# Mutating a minibinder against a FeoA family protein

The target is a FeoA family protein from Nostocales, or possibly one domain of it.

Target sequence: MFTPFSIIGCSLELLKPGEQGIVAFYQNENTKILDKIISIGIKIGTSITIEQQFPSLLVKVNNQTITINQKIARTIYVRIVES

Starting minibinder: SKKEKIEELKKILKKHIDEVLKETEELIKEKKRREALRVATNKHFNYYEFIKEVTDFSDKEAVEIAKNLIVERYKEKYGGENKELSDVISSLDN

Predicted starting complex, target first:
Amino acid sequence: MFTPFSIIGCSLELLKPGEQGIVAFYQNENTKILDKIISIGIKIGTSITIEQQFPSLLVKVNNQTITINQKIARTIYVRIVES
Amino acid sequence: SKKEKIEELKKILKKHIDEVLKETEELIKEKKRREALRVATNKHFNYYEFIKEVTDFSDKEAVEIAKNLIVERYKEKYGGENKELSDVISSLDN
Repeated sequence: MFTPFSIIGCSLELLKPGEQGIVAFYQNENTKILDKIISIGIKIGTSITIEQQFPSLLVKVNNQTITINQKIARTIYVRIVES
Repeated sequence: SKKEKIEELKKILKKHIDEVLKETEELIKEKKRREALRVATNKHFNYYEFIKEVTDFSDKEAVEIAKNLIVERYKEKYGGENKELSDVISSLDN
């Protein structure tokens, strides 16, 4: 029996400041955009922490803070890390 | 067939989707749109994983089917006329 209904996850755009997520899958079909997402360090299994939602989406990845376009963030799904 | 598998998935998930739609509607009435989006997105993710576990659909197919199950059930129950709920559900779009 699969128990996915207890898993907490959402798109990266929906994480709250201070929350951490682990990348699970992408919904973007554009391979050039996918290559860019991966090249900036956002791979399946990567831990991402939201630093700021407004005025722009800032995330911490691999000890670096980067800005992510919100349309792109909507296509990145993460498992939310329970604390 | 693919269509038959999708119809079985609808039957299995119908009650769960109805509860999700009710929860999202209640959150929207409380003006908690971001929380409604988070609930809907979480369930889209959970249905995607369930579909991947019980079928041989690809990631792309499972994601799309999971979304369509929620969207189609929403249209059946609400006729697609609740603007705020429609906006939340359409945000599951790839």

Every structure and binding outcome here is predicted by computation, not measured.

## R38Y

Would R38Y disrupt binding to the target? Yes, predicted binding falls below that of the reference, meaning the best design so far, here the starting one.

On the binder's helix 2, R38 forms a salt bridge with target E19, despite lying near the positively charged target K16. Tyrosine instead rests against target C10, L14 and I80. That nonpolar contact apparently does not repay the loss of arginine, even with the repulsion gone.

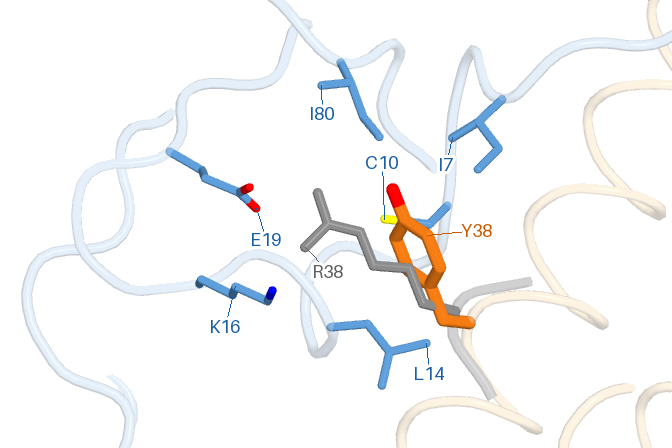
R38Y, with the old side chain in gray, the new one in orange and target residues, including C10, L14, K16, E19 and I80, in blue. Each close-up shows one of several predicted models, with close polar atoms joined by dashes; the text counts only contacts that most of the models share.

## R38K

Were the binder to carry R38K, how would it fare? Likely far worse than the reference.

Lysine keeps the positive charge that pairs with target E19, yet the mutant cannot be placed on the target with confidence. Since even tyrosine does better, charge alone seems insufficient. Arginine's broad, flat tip may offer a shape and hydrogen-bond geometry that lysine lacks.

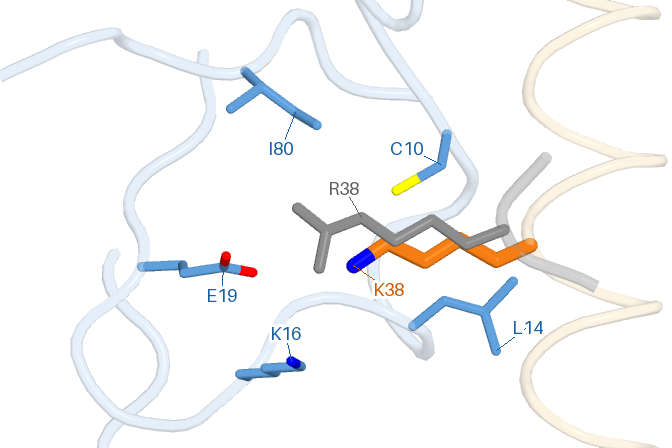
R38K beside target C10, L14, K16, E19 and I80.

## L37M+F45E+D93V

Should I prioritize L37M+F45E+D93V when choosing which binders to make? No, predicted binding falls steeply.

In the reference, binder L37 meets target L14, and binder D93 on helix 4 only grazes target Q27. Binder F45 spreads from helix 2 across target I7, G9, A24, F25, Y77, V78 and R79. The mutant has no reliable bound arrangement. A carboxylate in that largely nonpolar patch is the natural suspect, but the three mutations are not separated.

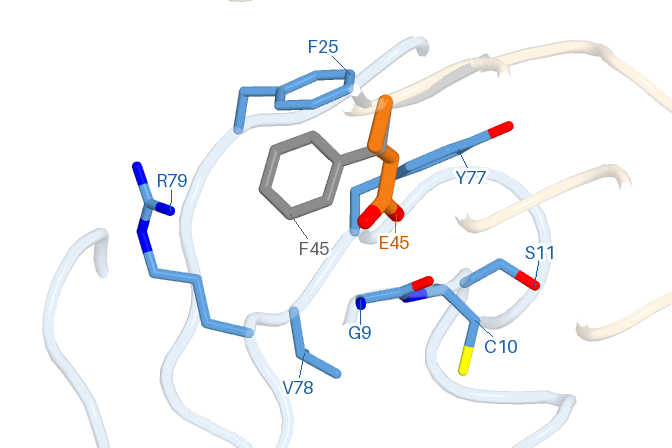
F45E laid onto the reference pose, near target G9, F25, Y77, V78 and R79.

## T41G

Would T41G disrupt binding? Yes, it is predicted to do so severely.

Binder T41, on helix 2, nestles among target C10, S11, L14 and Y77. With glycine, no convincing complex emerges. Removing the side chain probably leaves a gap, and glycine's flexibility may also loosen the helix that carries most of the interface.

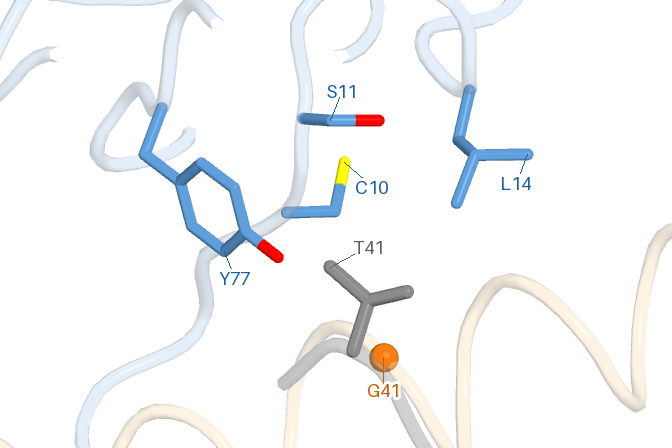
T41G laid onto the reference pose, with target C10, S11, L14 and Y77.

## R34V+K43F+F50A

How would a binder carrying R34V+K43F+F50A fare? Likely worse than the reference.

All three sit on helix 2. V34 loses arginine's hydrogen bond to the backbone of target E13 and just brushes target L14. F43 reaches target F5, where lysine has no steady contact. A50 keeps target F2 but gives up target P4 and F5. Elsewhere, binder H44 gains contact with target F25 and loses its hydrogen bond to target Y77. The losses seem to outweigh the gains, though no single mutation can be blamed.

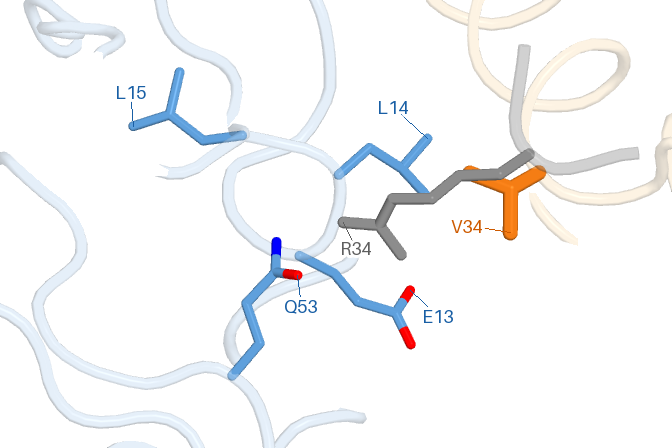
R34V beside target E13, L14, L15 and Q53.

## T41Q

Is T41Q worth prioritizing? No, modelled binding drops sharply.

Glutamine is longer and more polar than the threonine that fits against target C10, S11, L14 and Y77, and the mutant's placement becomes uncertain. Taken with the glycine result, this suggests a snug site that suits a compact, branched side chain.

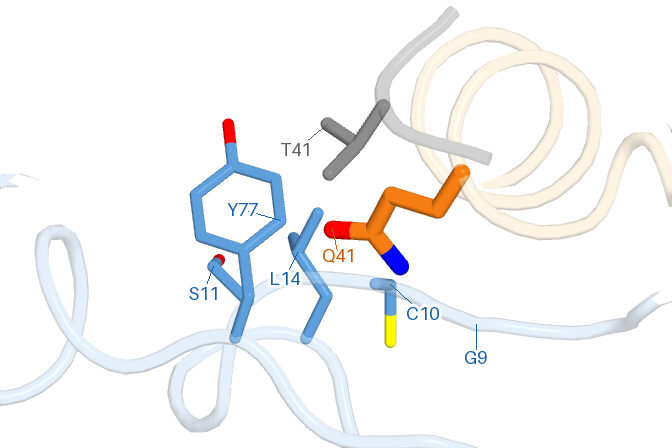
T41Q overlaid on the reference pose, with target G9, C10, S11, L14 and Y77.

## E53F

Would E53F disrupt binding? Yes, the predicted loss is large.

Binder E53, on helix 2, makes only glancing contact with target F2. An aromatic ring might seem a good partner for that phenylalanine, but the mutant yields no trustworthy complex. The contacts do not explain so large an effect.

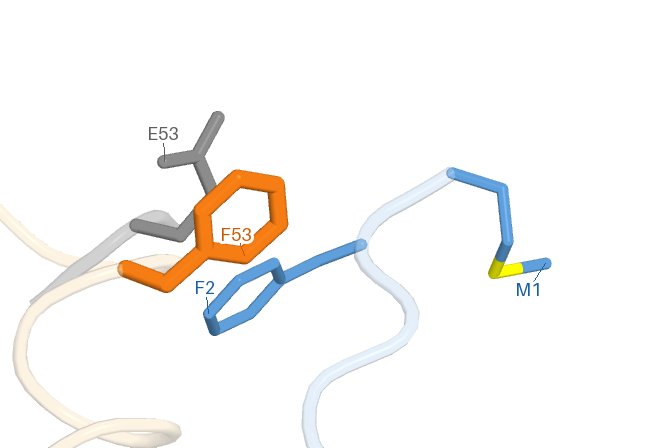
E53F laid onto the reference pose, near target M1 and F2.

## R38N

Were the binder to carry R38N, how would it compare? Likely far worse than the reference.

Short, neutral asparagine cannot form the salt bridge to target E19, and the prediction finds no dependable binding mode. Across the three replacements, the position appears to reward reach and a broad contact surface along with charge, a combination only arginine supplies.

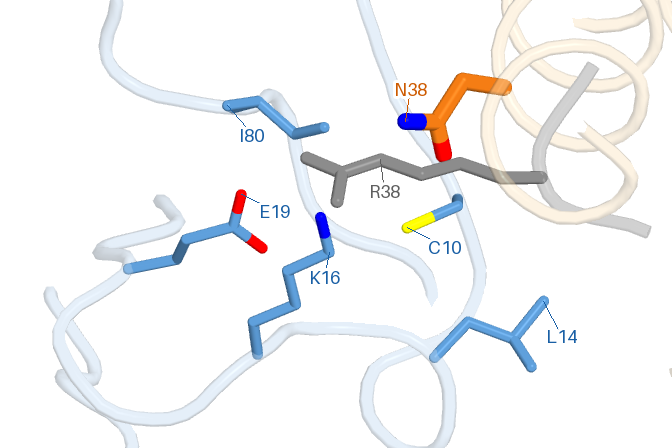
R38N beside target C10, L14, K16, E19 and I80.

## L13R

Should I prioritize L13R? No, binding is expected to fall a long way.

Binder L13 reaches from helix 1 to the ring of target F5. With arginine there, the binder's position on the target is unresolved. A charged group probably suits this greasy contact poorly, and it could also disturb how the binder's own helices fit together.

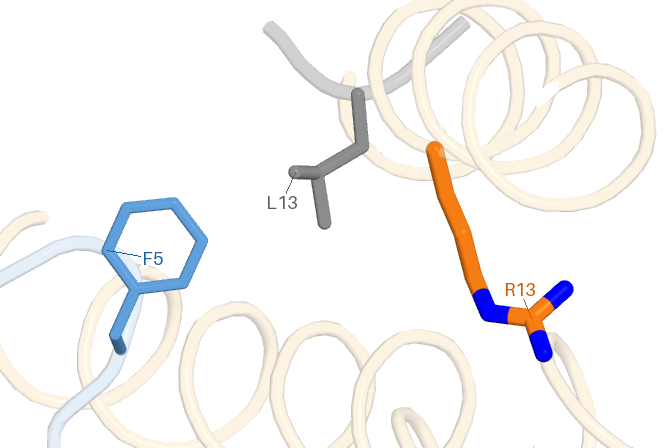
L13R next to target F5.

## E53N

Would E53N disrupt binding? Yes, predicted binding is much weaker.

The original glutamate scarcely meets target F2, yet asparagine, like phenylalanine, leaves no credible bound structure. Two such different replacements suggest that E53 matters for the binder's fold or charge balance, but the interface contacts cannot establish this.

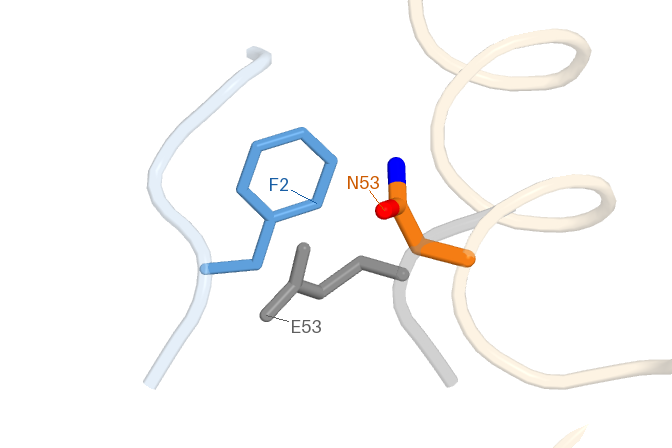
E53N overlaid on the reference pose, next to target F2.

## H44F

Were the binder to carry H44F, how would it fare? Likely far better than the reference.

On helix 2, H44 lies against target Q27 and Y77 and hydrogen-bonds to the latter. Phenylalanine gives up that bond, keeps both neighbors and adds target F25. A larger, nonpolar ring seems to suit these two target aromatics better than a polar one does. H44F is carried forward, and this mutant becomes the reference.

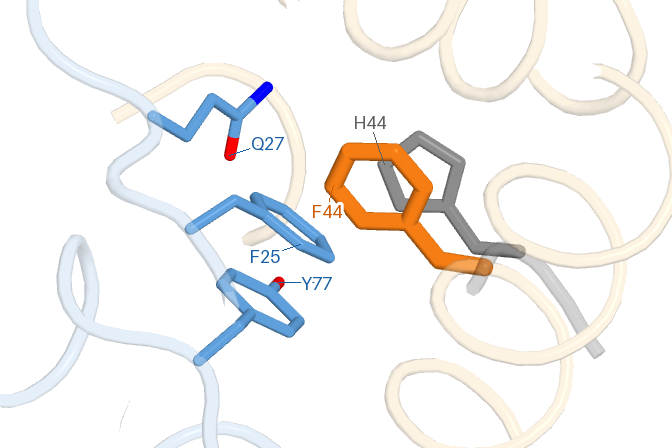
H44F among target F25, Q27 and Y77.

## Y48L

Should I prioritize Y48L? There is no particular reason to, as predicted binding is about unchanged.

Leucine on helix 2 covers target F25, as tyrosine does, so an aromatic ring appears optional here. Binder T41 loses touch with target C10, binder F45 with target V78, and binder E49 loses its salt bridge to target R79, all with little net effect. The reference keeps Y48.

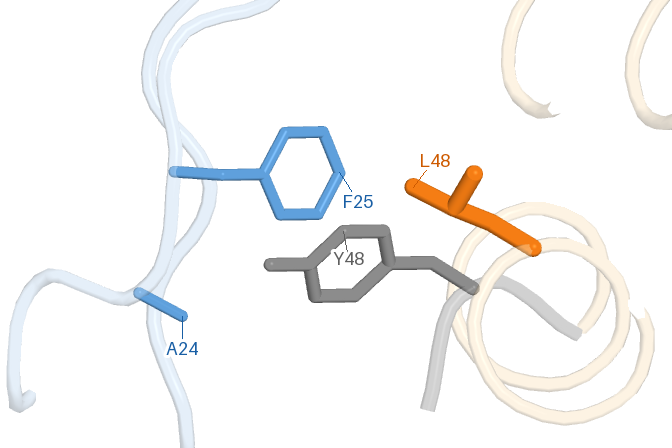
Y48L beside target A24 and F25.

## T41N+N42S+D93S

Would T41N+N42S+D93S disrupt binding? Yes, it is predicted to weaken it.

Binder N41 keeps threonine's contacts with target C10, L14 and Y77 and adds hydrogen bonds to target S11 and Y77. Its neighbor S42 retains the bond to the target backbone at G9, adds one at I8 and touches I7. Binder S93, like aspartate, only skims target Q27. Binder L13, R34 and K43 also gain contacts, with target F2, L14 and T3 respectively.

More contacts need not mean a better design. Polar groups must shed water to pair up, and the new bonds may not cover that cost, though this mutant alone cannot show which mutation is responsible.

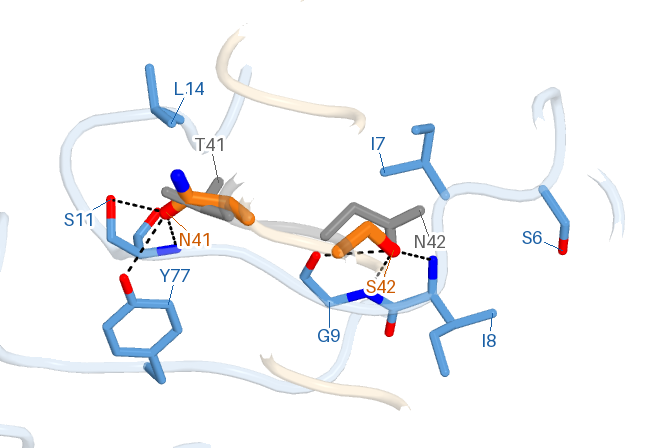
T41N and N42S with target I7, I8, G9, S11, L14 and Y77.

## R34Q

How would the binder fare with R34Q? Likely worse than the reference.

Binder R34 donates a hydrogen bond to the backbone of target E13. The shorter glutamine loses it and only grazes target L14, much as valine does. Binder T41 also loses target C10, while binder N94 picks up target T75. Arginine's reach to the target backbone is probably what counts.

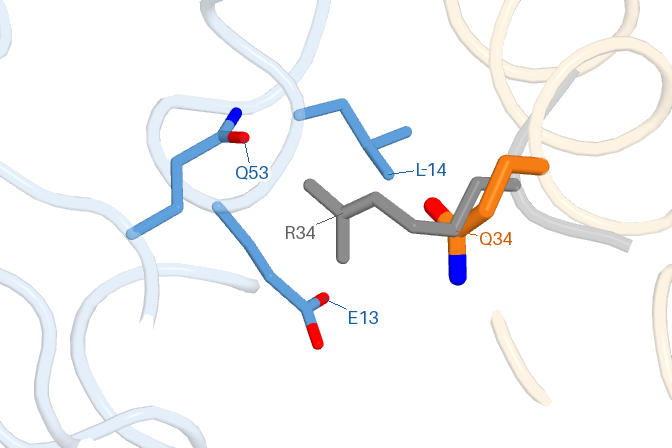
R34Q beside target E13, L14 and Q53.

## E49F

Does E49F deserve priority? Not especially, since modelled binding stays about level.

Binder E49, on helix 2, touches target I7 and forms a salt bridge with target R79. Phenylalanine turns to target A24 and F25 instead, and binder N94 gains target T75. The new nonpolar contact may roughly offset the lost charge pair. The reference keeps E49.

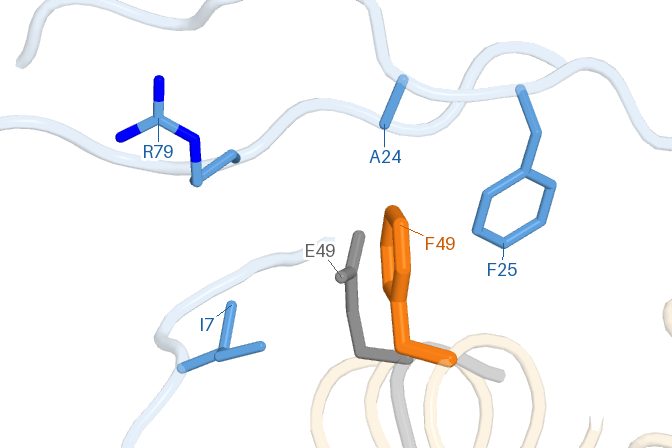
E49F with target I7, A24, F25 and R79.

## R38D+N42V+N46M

Would R38D+N42V+N46M disrupt binding? Yes, the prediction is far poorer.

In the reference, binder R38 pairs with target E19, lies along target K16 and hydrogen-bonds to the backbone of target L14. Binder N42 and N46 bond to the target backbone at G9 and I7, with N46 also touching target F5.

The mutant cannot be reliably positioned. Aspartate would bring a negative charge toward target E19, and neither the valine nor the methionine side chain can donate a hydrogen bond. Any of these helix 2 changes could contribute.

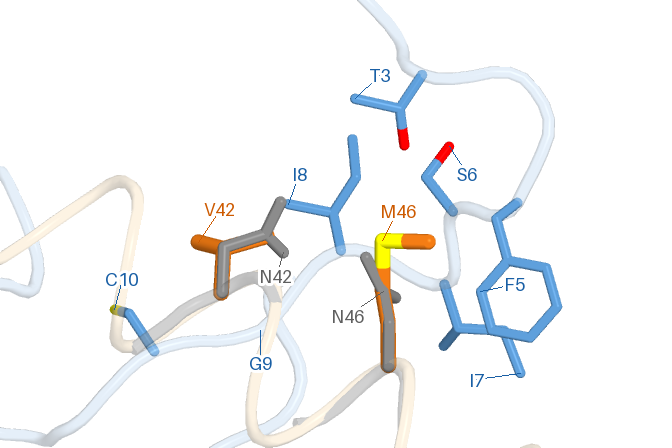
N46M and N42V laid onto the reference pose, near target F5, S6, I7, I8 and G9.

## N42S+F45V+E64N

Were the binder to carry N42S+F45V+E64N, how would it fare? Likely better than the reference.

Binder S42 touches target I7 and hydrogen-bonds to the target backbone at both I8 and G9, where asparagine bonds only to G9. Binder V45 keeps target G9, F25 and Y77, gives up A24, V78 and R79, and gains I8. Position 64, on binder helix 3, has no steady target contact before or after.

The wider interface shifts too. On helix 1, binder L13, H16 and E19 gain target F2, T3 and P4 respectively. Binder R34 loses its bond to target E13, and binder L37 and T41 leave target L14. Smaller side chains may let the target's N-terminal loop settle closer, but no mutation can be credited alone. All three are carried into the new reference.

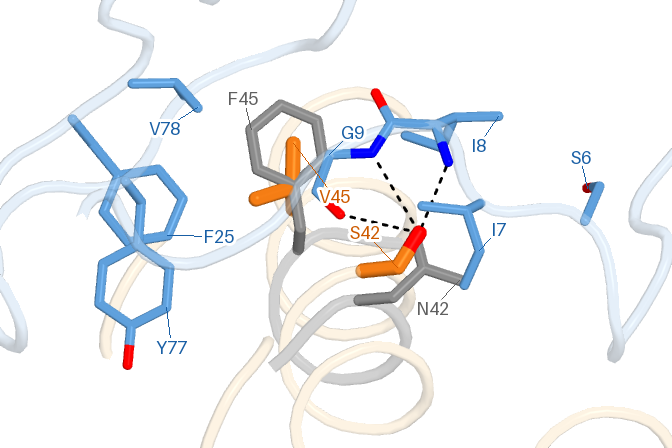
F45V and N42S with target I7, I8, G9, F25, Y77 and V78.

## T41N

Should I prioritize T41N on its own? No, predicted binding falls.

Binder T41 now contacts target C10 and Y77. Asparagine keeps both, adds target L14 and hydrogen-bonds to the backbone of target S11, while binder S42 gains a backbone-to-backbone bond with target G9. However, binder L13 and H16 move from target F2 to F5, and H16 also loses target T3. The extra bonds apparently do not make up for threonine's fit, which suggests T41N also contributes to the decline of T41N+N42S+D93S.

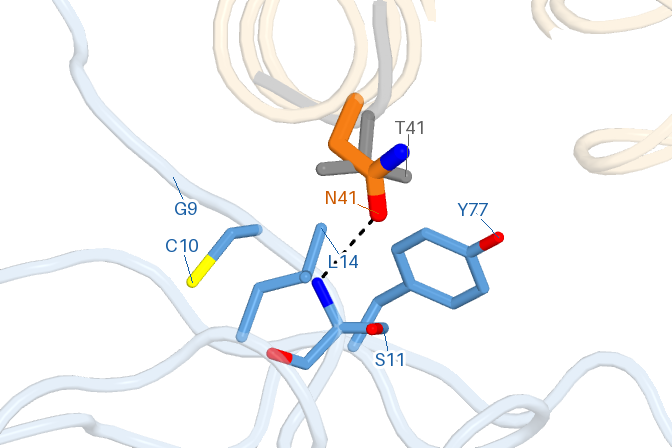
T41N among target G9, C10, S11, L14 and Y77.

## The design with N42S+H44F+F45V+E64N

The best design overall carries N42S+H44F+F45V+E64N. It is predicted to bind far better than the start, and its interface is modelled with confidence.

Final sequence: SKKEKIEELKKILKKHIDEVLKETEELIKEKKRREALRVATSKFVNYYEFIKEVTDFSDKEAVNIAKNLIVERYKEKYGGENKELSDVISSLDN

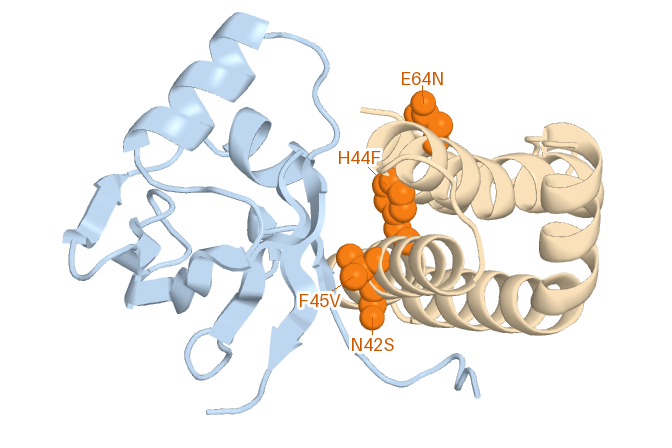
The whole final complex, with the target in pale blue, the binder in pale orange and side chains that differ from the start as orange spheres.

## What this target wants from a binder

The predictions favor a helix that presents nonpolar side chains to target F25 and Y77. Phenylalanine at binder position 44 is the clearest gain, and the only one traced to a single mutation. Beside it, compact T41 does better than glycine, glutamine or asparagine against target C10 and Y77.

Along the target's N-terminal loop, the favored design uses binder S42 for hydrogen bonds to the backbone and V45 for nonpolar contact, a pairing tested only together with E64N. Binder K43 also bonds to that backbone, while L13, H16, N46, Y47 and F50 gather around target F2.

Arginine is preferred at binder position 38, opposite target E19, and at 34, although its bond to target E13 is absent from the final model. Binder E53 is best kept, for reasons the contacts leave open. There is more freedom at binder positions 48 and 49, which tolerate leucine and phenylalanine respectively.

The predictions argue against arginine at binder position 13 and, less directly, a negative charge at 45 or 38. They also caution against treating lysine as a stand-in for arginine, or choosing a mutation just because it adds hydrogen bonds.